# Side-chain edits in a minibinder against a Marivita globin

The target is a globin domain-containing protein from Marivita.

Target sequence: MLTTPQVELIQNSFTAAVTARDDLVTDFYQTLFLKAPSVRGMFKEDISDQSEKLAAILQLAVQKLGDLEALVGPLHALGAQHVEYGAEPGHYTAVAETLVECLARAVGPDWTEDHAAAWNNAFTFIAQTMLDGADMAAPRQ

Starting binder sequence: SEEEREKELLEKILKALGFELVILIAAEIAETSKNPERREKAEKAFREAWEEFDEAADELLEMLQ

A model of the two together, with the target as the first chain:
Amino acid sequence: MLTTPQVELIQNSFTAAVTARDDLVTDFYQTLFLKAPSVRGMFKEDISDQSEKLAAILQLAVQKLGDLEALVGPLHALGAQHVEYGAEPGHYTAVAETLVECLARAVGPDWTEDHAAAWNNAFTFIAQTMLDGADMAAPRQ
Amino acid sequence: SEEEREKELLEKILKALGFELVILIAAEIAETSKNPERREKAEKAFREAWEEFDEAADELLEMLQ
Repeated sequence: MLTTPQVELIQNSFTAAVTARDDLVTDFYQTLFLKAPSVRGMFKEDISDQSEKLAAILQLAVQKLGDLEALVGPLHALGAQHVEYGAEPGHYTAVAETLVECLARAVGPDWTEDHAAAWNNAFTFIAQTMLDGADMAAPRQ
Repeated sequence: SEEEREKELLEKILKALGFELVILIAAEIAETSKNPERREKAEKAFREAWEEFDEAADELLEMLQ
């Protein structure tokens, strides 16, 4: 769960990141593709529309972050829908690491370990909740 | 009511982010799995999640006008 100070750390650092640069999500995708070049071919050459939509959605998500507990049911359902393709914890961790890296780069010297912990805690809650939903839906052996 | 609209908004935000996660993770599996069946399922999940993300994002942004 996120504490009120952790929610503030996330919100303030996201505001700082998008104030410092207007291409945070573009940097996210570029960083992801550098770390995993093989996936670049799955994406269109021009993903600017995707990036703009994701940026808007991230802004909204950060604004609503204080009510994560209400999301457990929806996150379980979402995780359960995606059990077939073999998502594993390491996949979620790689995404989180890429996002945190981009945020830290954008925020610069004001970025602290407390910021990183808050972002990782939020992502861990979301990822674990989705994985729990996937486990509940998995075929029994 | 205002509370119901806020809950609907939050659910749509989360749905869109969830589809984005599927897009990213399924792309990795589709390109790296040694199991042909998993690659095929991941490619399908990627395409479906892309469409679902577009729909969820468009609907969400329209709600905000």

All structures and binding effects described here come from computation rather than measurement.

## The binder's first helix

Step 1 changes binder lysine 7 to arginine and is predicted to be beneficial. The lysine has no stable contact, whereas the arginine lies against target Leu71, and binder Leu10, Ile13 and Leu14 gain contact with target Leu68. This end of the helix may be better seated as a result. The edited design becomes the running best.

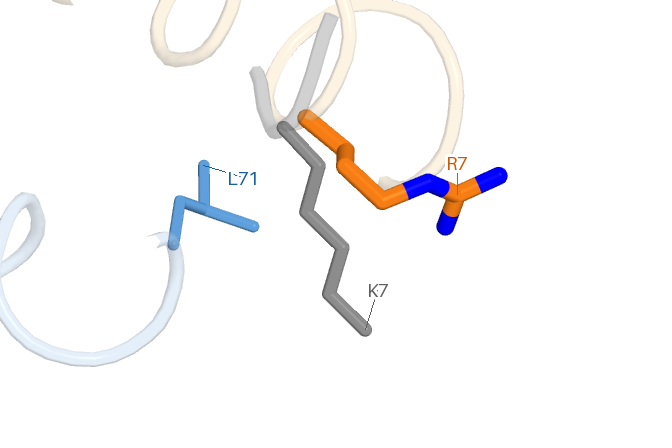
Lysine 7 to arginine beside target Leu71, with the old side chain gray, the new one orange and target residues blue. In every panel, a dashed line is a polar contact in that particular model; the text goes by what most predictions agree on, which may be fewer bonds.

In step 2, alanine 30 to valine is predicted to be deleterious and is dropped. Both residues touch target Met42, while binder Arg7 loses target Leu71. The branched valine may fit poorly where a methyl group suffices.

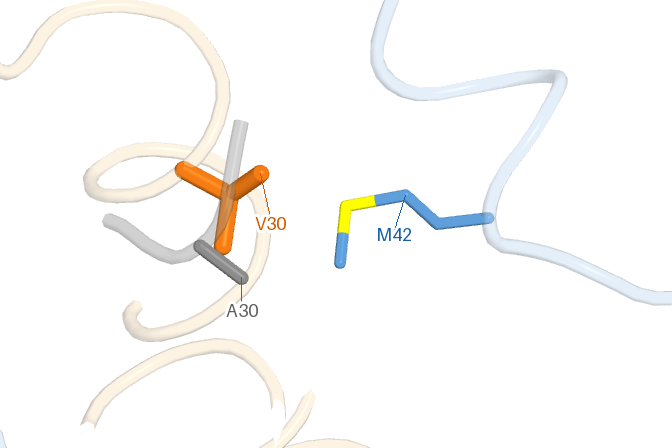
Alanine 30 to valine beside target Met42.

Step 3 combines phenylalanine 19 to valine with glutamate 20 to methionine, and the design is predicted to bind much more weakly. Valine hardly reaches target Leu78, which the ring rests on. Methionine keeps target Leu54 but loses the glutamate's hydrogen bonds to target Tyr29 and Gln50. Either loss could matter, and neither edit is kept.

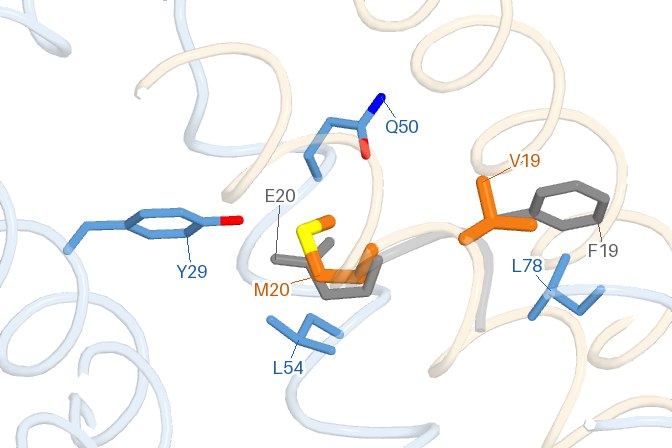
Phenylalanine 19 to valine and glutamate 20 to methionine, with target Tyr29, Gln50, Leu54 and Leu78.

## Around target Tyr85 and His91

Isoleucine 25 to threonine and leucine 61 to phenylalanine, made together in step 4, are predicted to be beneficial. Threonine gives up target Ala87 but stays against His91 and Tyr92, and its hydroxyl adds a hydrogen bond to target Tyr85. On the second helix, Leu61 only grazes target Ala56, whereas the larger ring covers target Lys53, Ala56 and Ile57. This step cannot divide the credit, and both edits enter the running best.

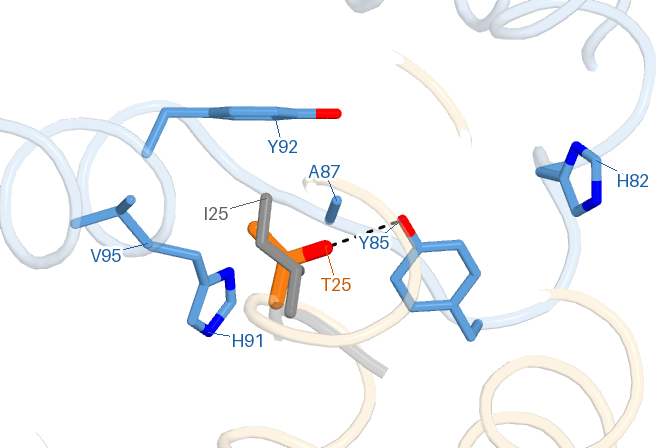
Isoleucine 25 to threonine among target Tyr85, Ala87, His91 and Tyr92.

With glutamate 6 to aspartate and threonine 25 to aspartate, step 5 is predicted to bind more weakly. The shorter Asp6 loses the salt bridge to target Lys64. Asp25 keeps a hydrogen bond to target Tyr85 and adds bonds to target His91 and the Glu88 backbone. The lost bridge, or the cost of partly burying a charge, may outweigh these gains, and the pair is discarded.

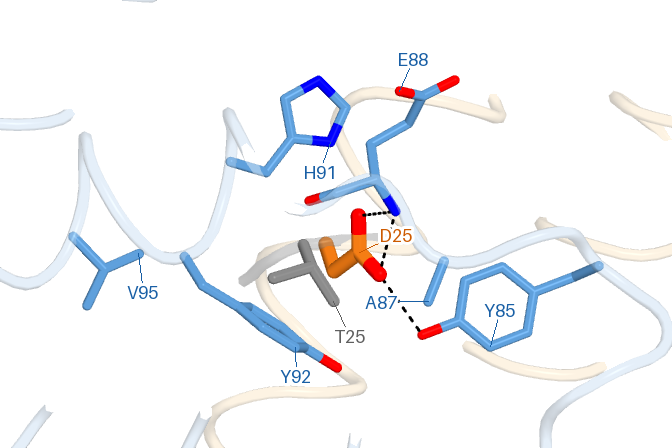
Threonine 25 to aspartate among target Tyr85, Ala87, Glu88, His91 and Tyr92.

Step 6, threonine 25 to isoleucine with glutamate 52 to lysine, is predicted to be deleterious and is not retained. Isoleucine touches target Tyr85, Ala87, His91 and Tyr92, but its side chain cannot hydrogen-bond. Neither residue at position 52 holds a target contact, which points tentatively to position 25.

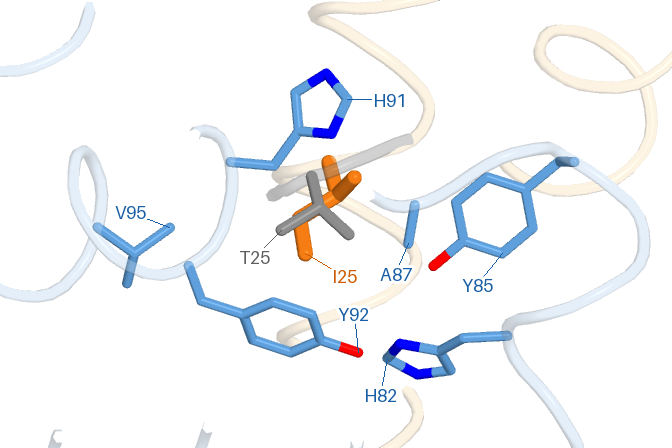
Threonine 25 to isoleucine among target Tyr85, Ala87, His91 and Tyr92.

Step 7 makes threonine 25 to isoleucine alone, and the design is predicted to bind more weakly. Contact with target His91 and Tyr92 persists, but the hydrogen bond to target Tyr85 is gone. Threonine stays, and the comparison suggests that its hydroxyl is useful in this setting.

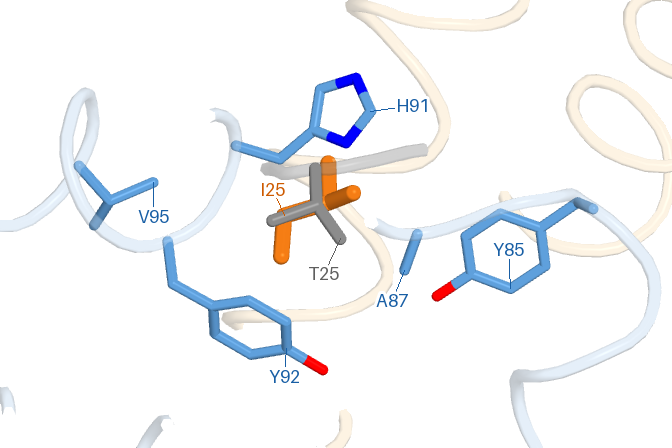
Threonine 25 to isoleucine, with target Tyr85, His91 and Tyr92.

## Target Met42, Phe43 and the flanking surfaces

In step 8, phenylalanine 46 to tyrosine is predicted to be deleterious. The ring still meets target Met42 and Phe43 and gains a hydrogen bond to the Met42 backbone, while binder Ala27 loses Phe43. Accommodating the hydroxyl may disturb nearby packing, and the phenylalanine is retained.

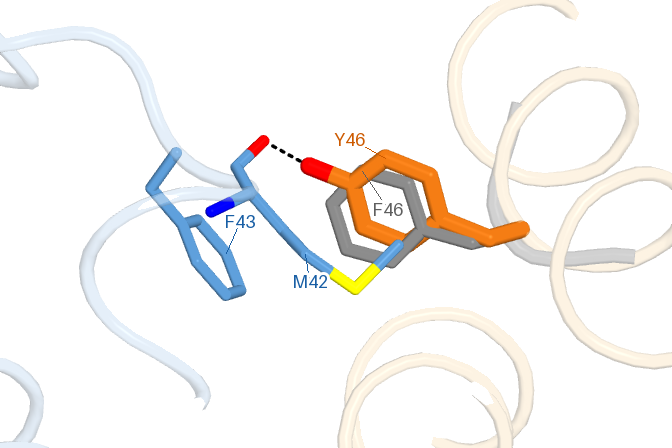
Phenylalanine 46 to tyrosine against target Met42 and Phe43.

Step 9 pairs glutamate 43 to arginine with alanine 49 to leucine and is predicted to be strongly deleterious. Arginine reaches target Met42 more fully, and leucine makes a new contact with target Tyr85, while binder Leu10 and Leu14 lose contacts farther away. The contacts do not readily explain so large a penalty, and both edits are dropped.

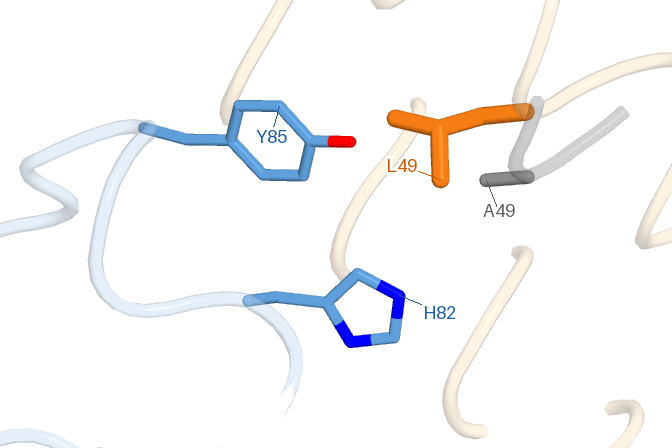
Alanine 49 to leucine near target His82 and Tyr85.

Arginine 7 to leucine and leucine 24 to valine, in step 10, give a design predicted to bind more weakly. Arg7 by now only brushes target Leu71, and leucine has no stable partner. Val24 keeps target Val95 but exchanges Phe28 for Leu32, perhaps filling this hydrophobic site less well. The running best is unchanged.

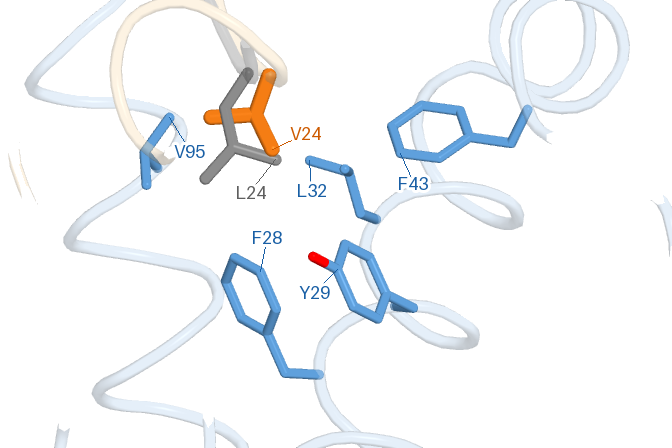
Leucine 24 to valine among target Phe28, Leu32 and Val95.

Step 11 introduces valine 22 to alanine and phenylalanine 46 to leucine, which together are predicted to be deleterious. Ala22 still touches target Tyr85 but trades packing on target His82 for a backbone hydrogen bond. Leu46 keeps target Met42 and loses Phe43. Both edits remove nonpolar surface, a plausible cause, and neither is carried forward.

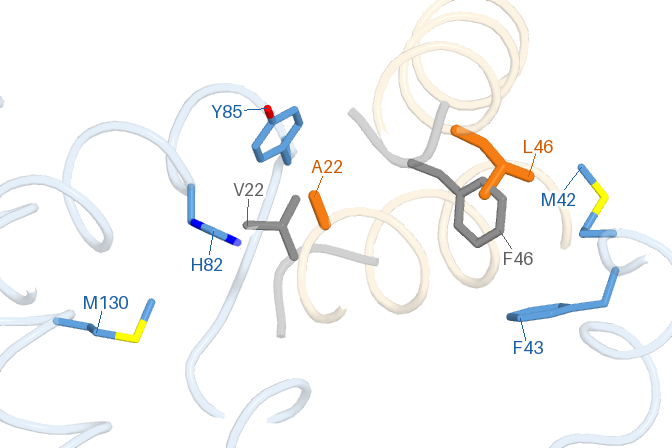
Valine 22 to alanine and phenylalanine 46 to leucine, with target Met42, Phe43, His82 and Tyr85.

In step 12, glutamate 11 to leucine is predicted to be neutral. Leucine keeps the contact with target Pro74 and adds target Leu71. The extra hydrophobic contact brings no evident gain, so the glutamate remains.

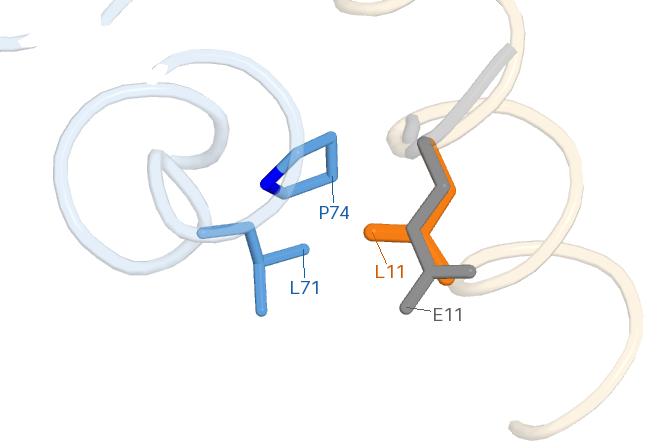
Glutamate 11 to leucine beside target Leu71 and Pro74.

Step 13 changes phenylalanine 46 to glutamine and phenylalanine 53 to isoleucine, and the design is predicted to bind far more weakly. Gln46 hydrogen-bonds to the target Met42 backbone but loses target Phe43. Phe53 spans target Gln50, Lys53, Leu54 and Ile57, whereas isoleucine scarcely reaches Ile57. Removing both rings probably leaves the second helix poorly supported, and the pair is rejected.

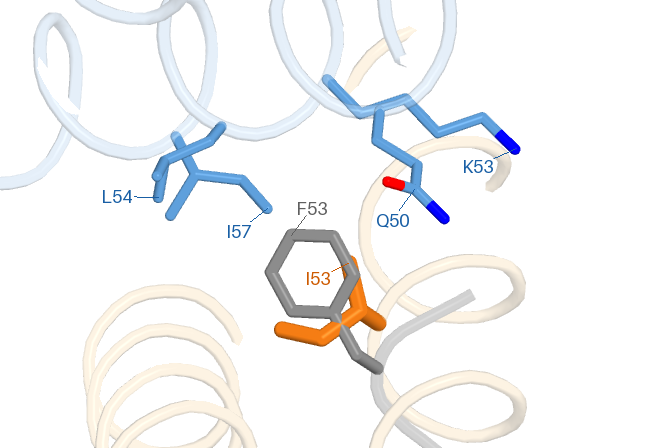
Phenylalanine 53 to isoleucine, with target Gln50, Lys53, Leu54 and Ile57.

Glutamate 20 to aspartate with alanine 30 to methionine, step 14, is predicted to be strongly deleterious. Aspartate preserves the hydrogen bonds to target Tyr29 and Gln50, and methionine still touches target Met42. A shorter acid or a bulkier residue 30 could shift the helix, as binder Leu9, Leu10 and Leu14 lose contacts, but the cause is unresolved. Neither edit is kept.

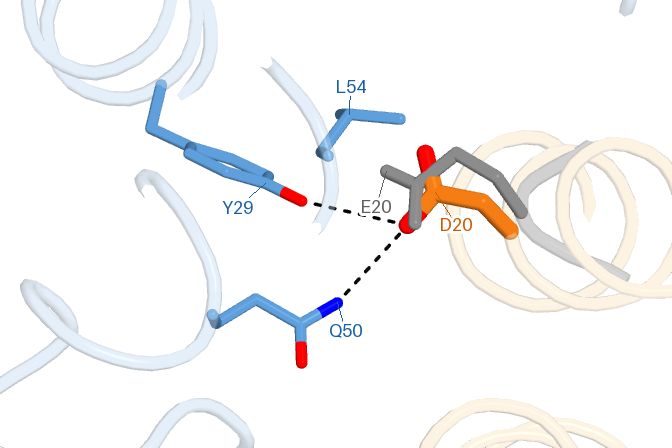
Glutamate 20 to aspartate among target Tyr29, Gln50 and Leu54.

In step 15, leucine 9 to valine and phenylalanine 46 to serine are predicted to weaken binding, and both are set aside. Valine largely withdraws from target Lys64, while serine loses target Phe43 and hardly meets Met42. The smaller side chains presumably leave gaps, though their effects are not separated.

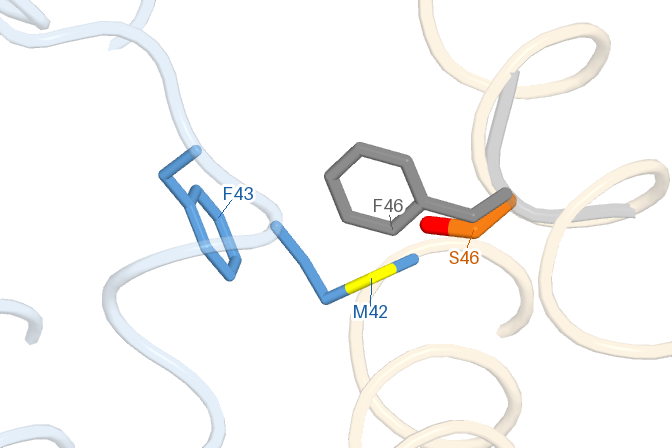
Phenylalanine 46 to serine beside target Met42 and Phe43.

## The middle of the first helix and its neighbors

Step 16 combines threonine 25 to isoleucine with tryptophan 50 to serine and is predicted to be neutral. The hydrogen bond to target Tyr85 disappears, as do the tryptophan's contacts with target Phe43 and Gln50. Since Ile25 alone is predicted to be deleterious, Ser50 may compensate, but the contacts do not show how. The running best stands.

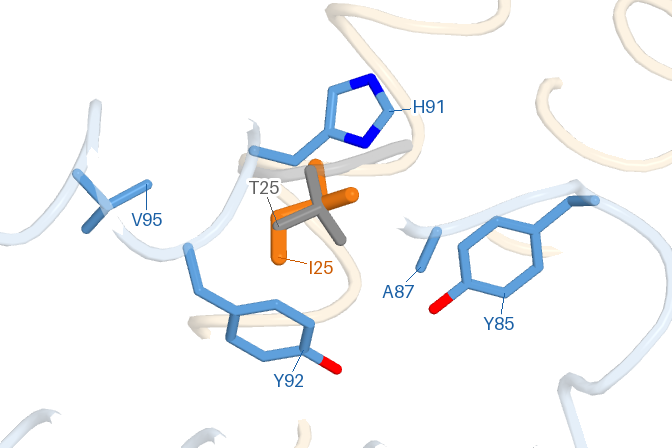
Threonine 25 to isoleucine near target Tyr85, Ala87, His91 and Tyr92.

With valine 22 to arginine and alanine 42 to valine, step 17 is predicted to bind more weakly and is discarded. Arginine still lies against target His82 and Tyr85, but Val42 meets Tyr85 less well than alanine does. Binder Leu21 also loses target Tyr92 and Met130, suggesting that the added bulk displaces the helix.

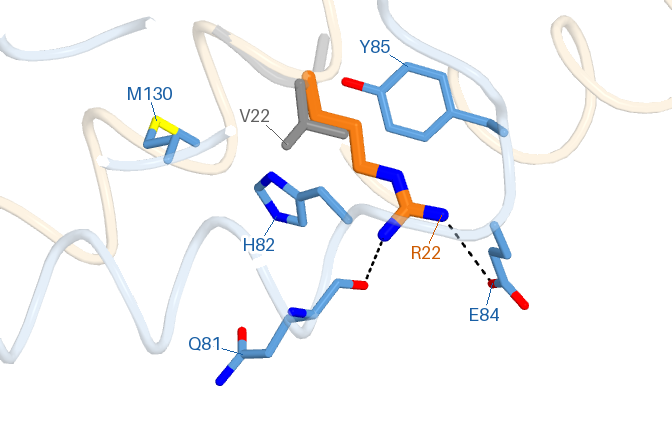
Valine 22 to arginine beside target His82 and Tyr85.

Step 18, leucine 17 to phenylalanine with glutamate 31 to phenylalanine, is predicted to be deleterious. Leu17 sits against target Ile57, whereas the ring only skims target Ile57, Leu58 and Ile126. Phe31 keeps target Ser38 and Met42 and adds Val39. A poor fit at position 17 is a possible cause, and both edits are dropped.

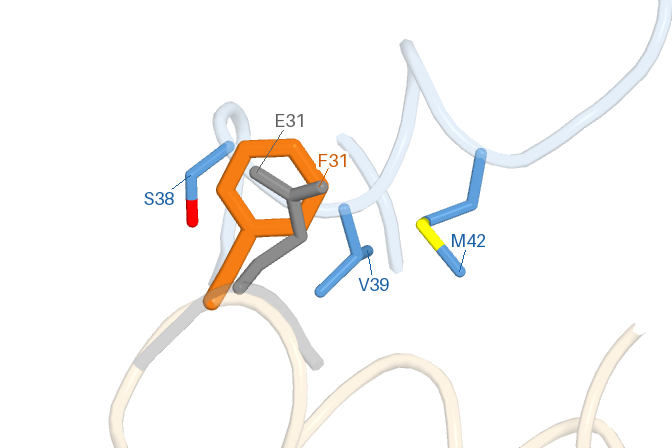
Glutamate 31 to phenylalanine beside target Ser38, Val39 and Met42.

In step 19, alanine 27 to tryptophan is predicted to be strongly deleterious and is rejected. Alanine nestles against target Met42 and Phe43. Tryptophan loses Met42 but extends to target Leu32, Phe33, Ala36 and Val39, hydrogen-bonding to the Val39 backbone. Binder Leu9, Leu10 and Glu11 lose contacts, so the large ring may lever the helix out of position.

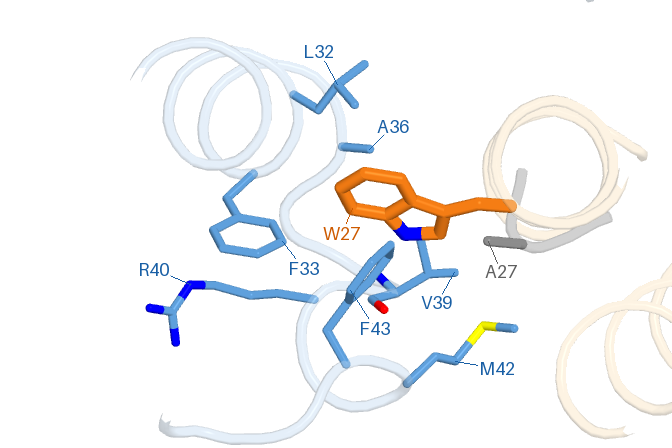
Alanine 27 to tryptophan among target Leu32, Phe33, Ala36, Val39, Met42 and Phe43.

## The interface as a whole

The best design overall comes from step 4 and carries Arg7, Thr25 and Phe61. It is predicted to bind more tightly than the starting binder, with a confidently modelled interface.

Final binder sequence: SEEERERELLEKILKALGFELVILTAAEIAETSKNPERREKAEKAFREAWEEFDEAADELFEMLQ

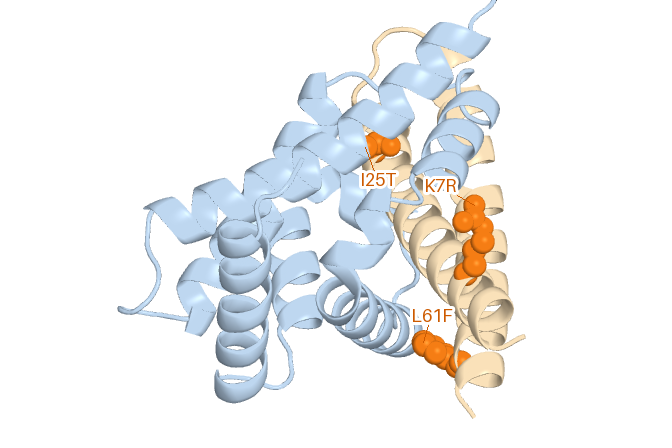
The final complex, with the target pale blue, the binder pale orange and side chains that differ from the start as orange spheres.

The predictions favor a largely hydrophobic first helix, with binder Leu17 on target Ile57, Phe19 on target Leu78, Val22 on target His82 and Tyr85, and Leu24 on target Phe28 and Val95. On the second helix they favor phenylalanine at 46, against target Met42 and Phe43, and at 53 and 61, around target Lys53 and Ile57. Apart from position 46, these preferences rest on paired edits.

Among polar residues, the predictions favor arginine at binder position 7 and threonine at 25, whose small, uncharged side chain hydrogen-bonds to target Tyr85. Less directly, they support Glu20 facing target Tyr29 and Gln50, and Glu6 facing target Lys64.

They disfavor enlarging binder Ala27 or Ala30 beside target Met42 and, more tentatively, Ala42 or Ala49 near target Tyr85. They also disfavor adding a hydroxyl to binder Phe46. Extra contacts often bring no predicted gain against this target, and side chains that fit the available space appear to matter more.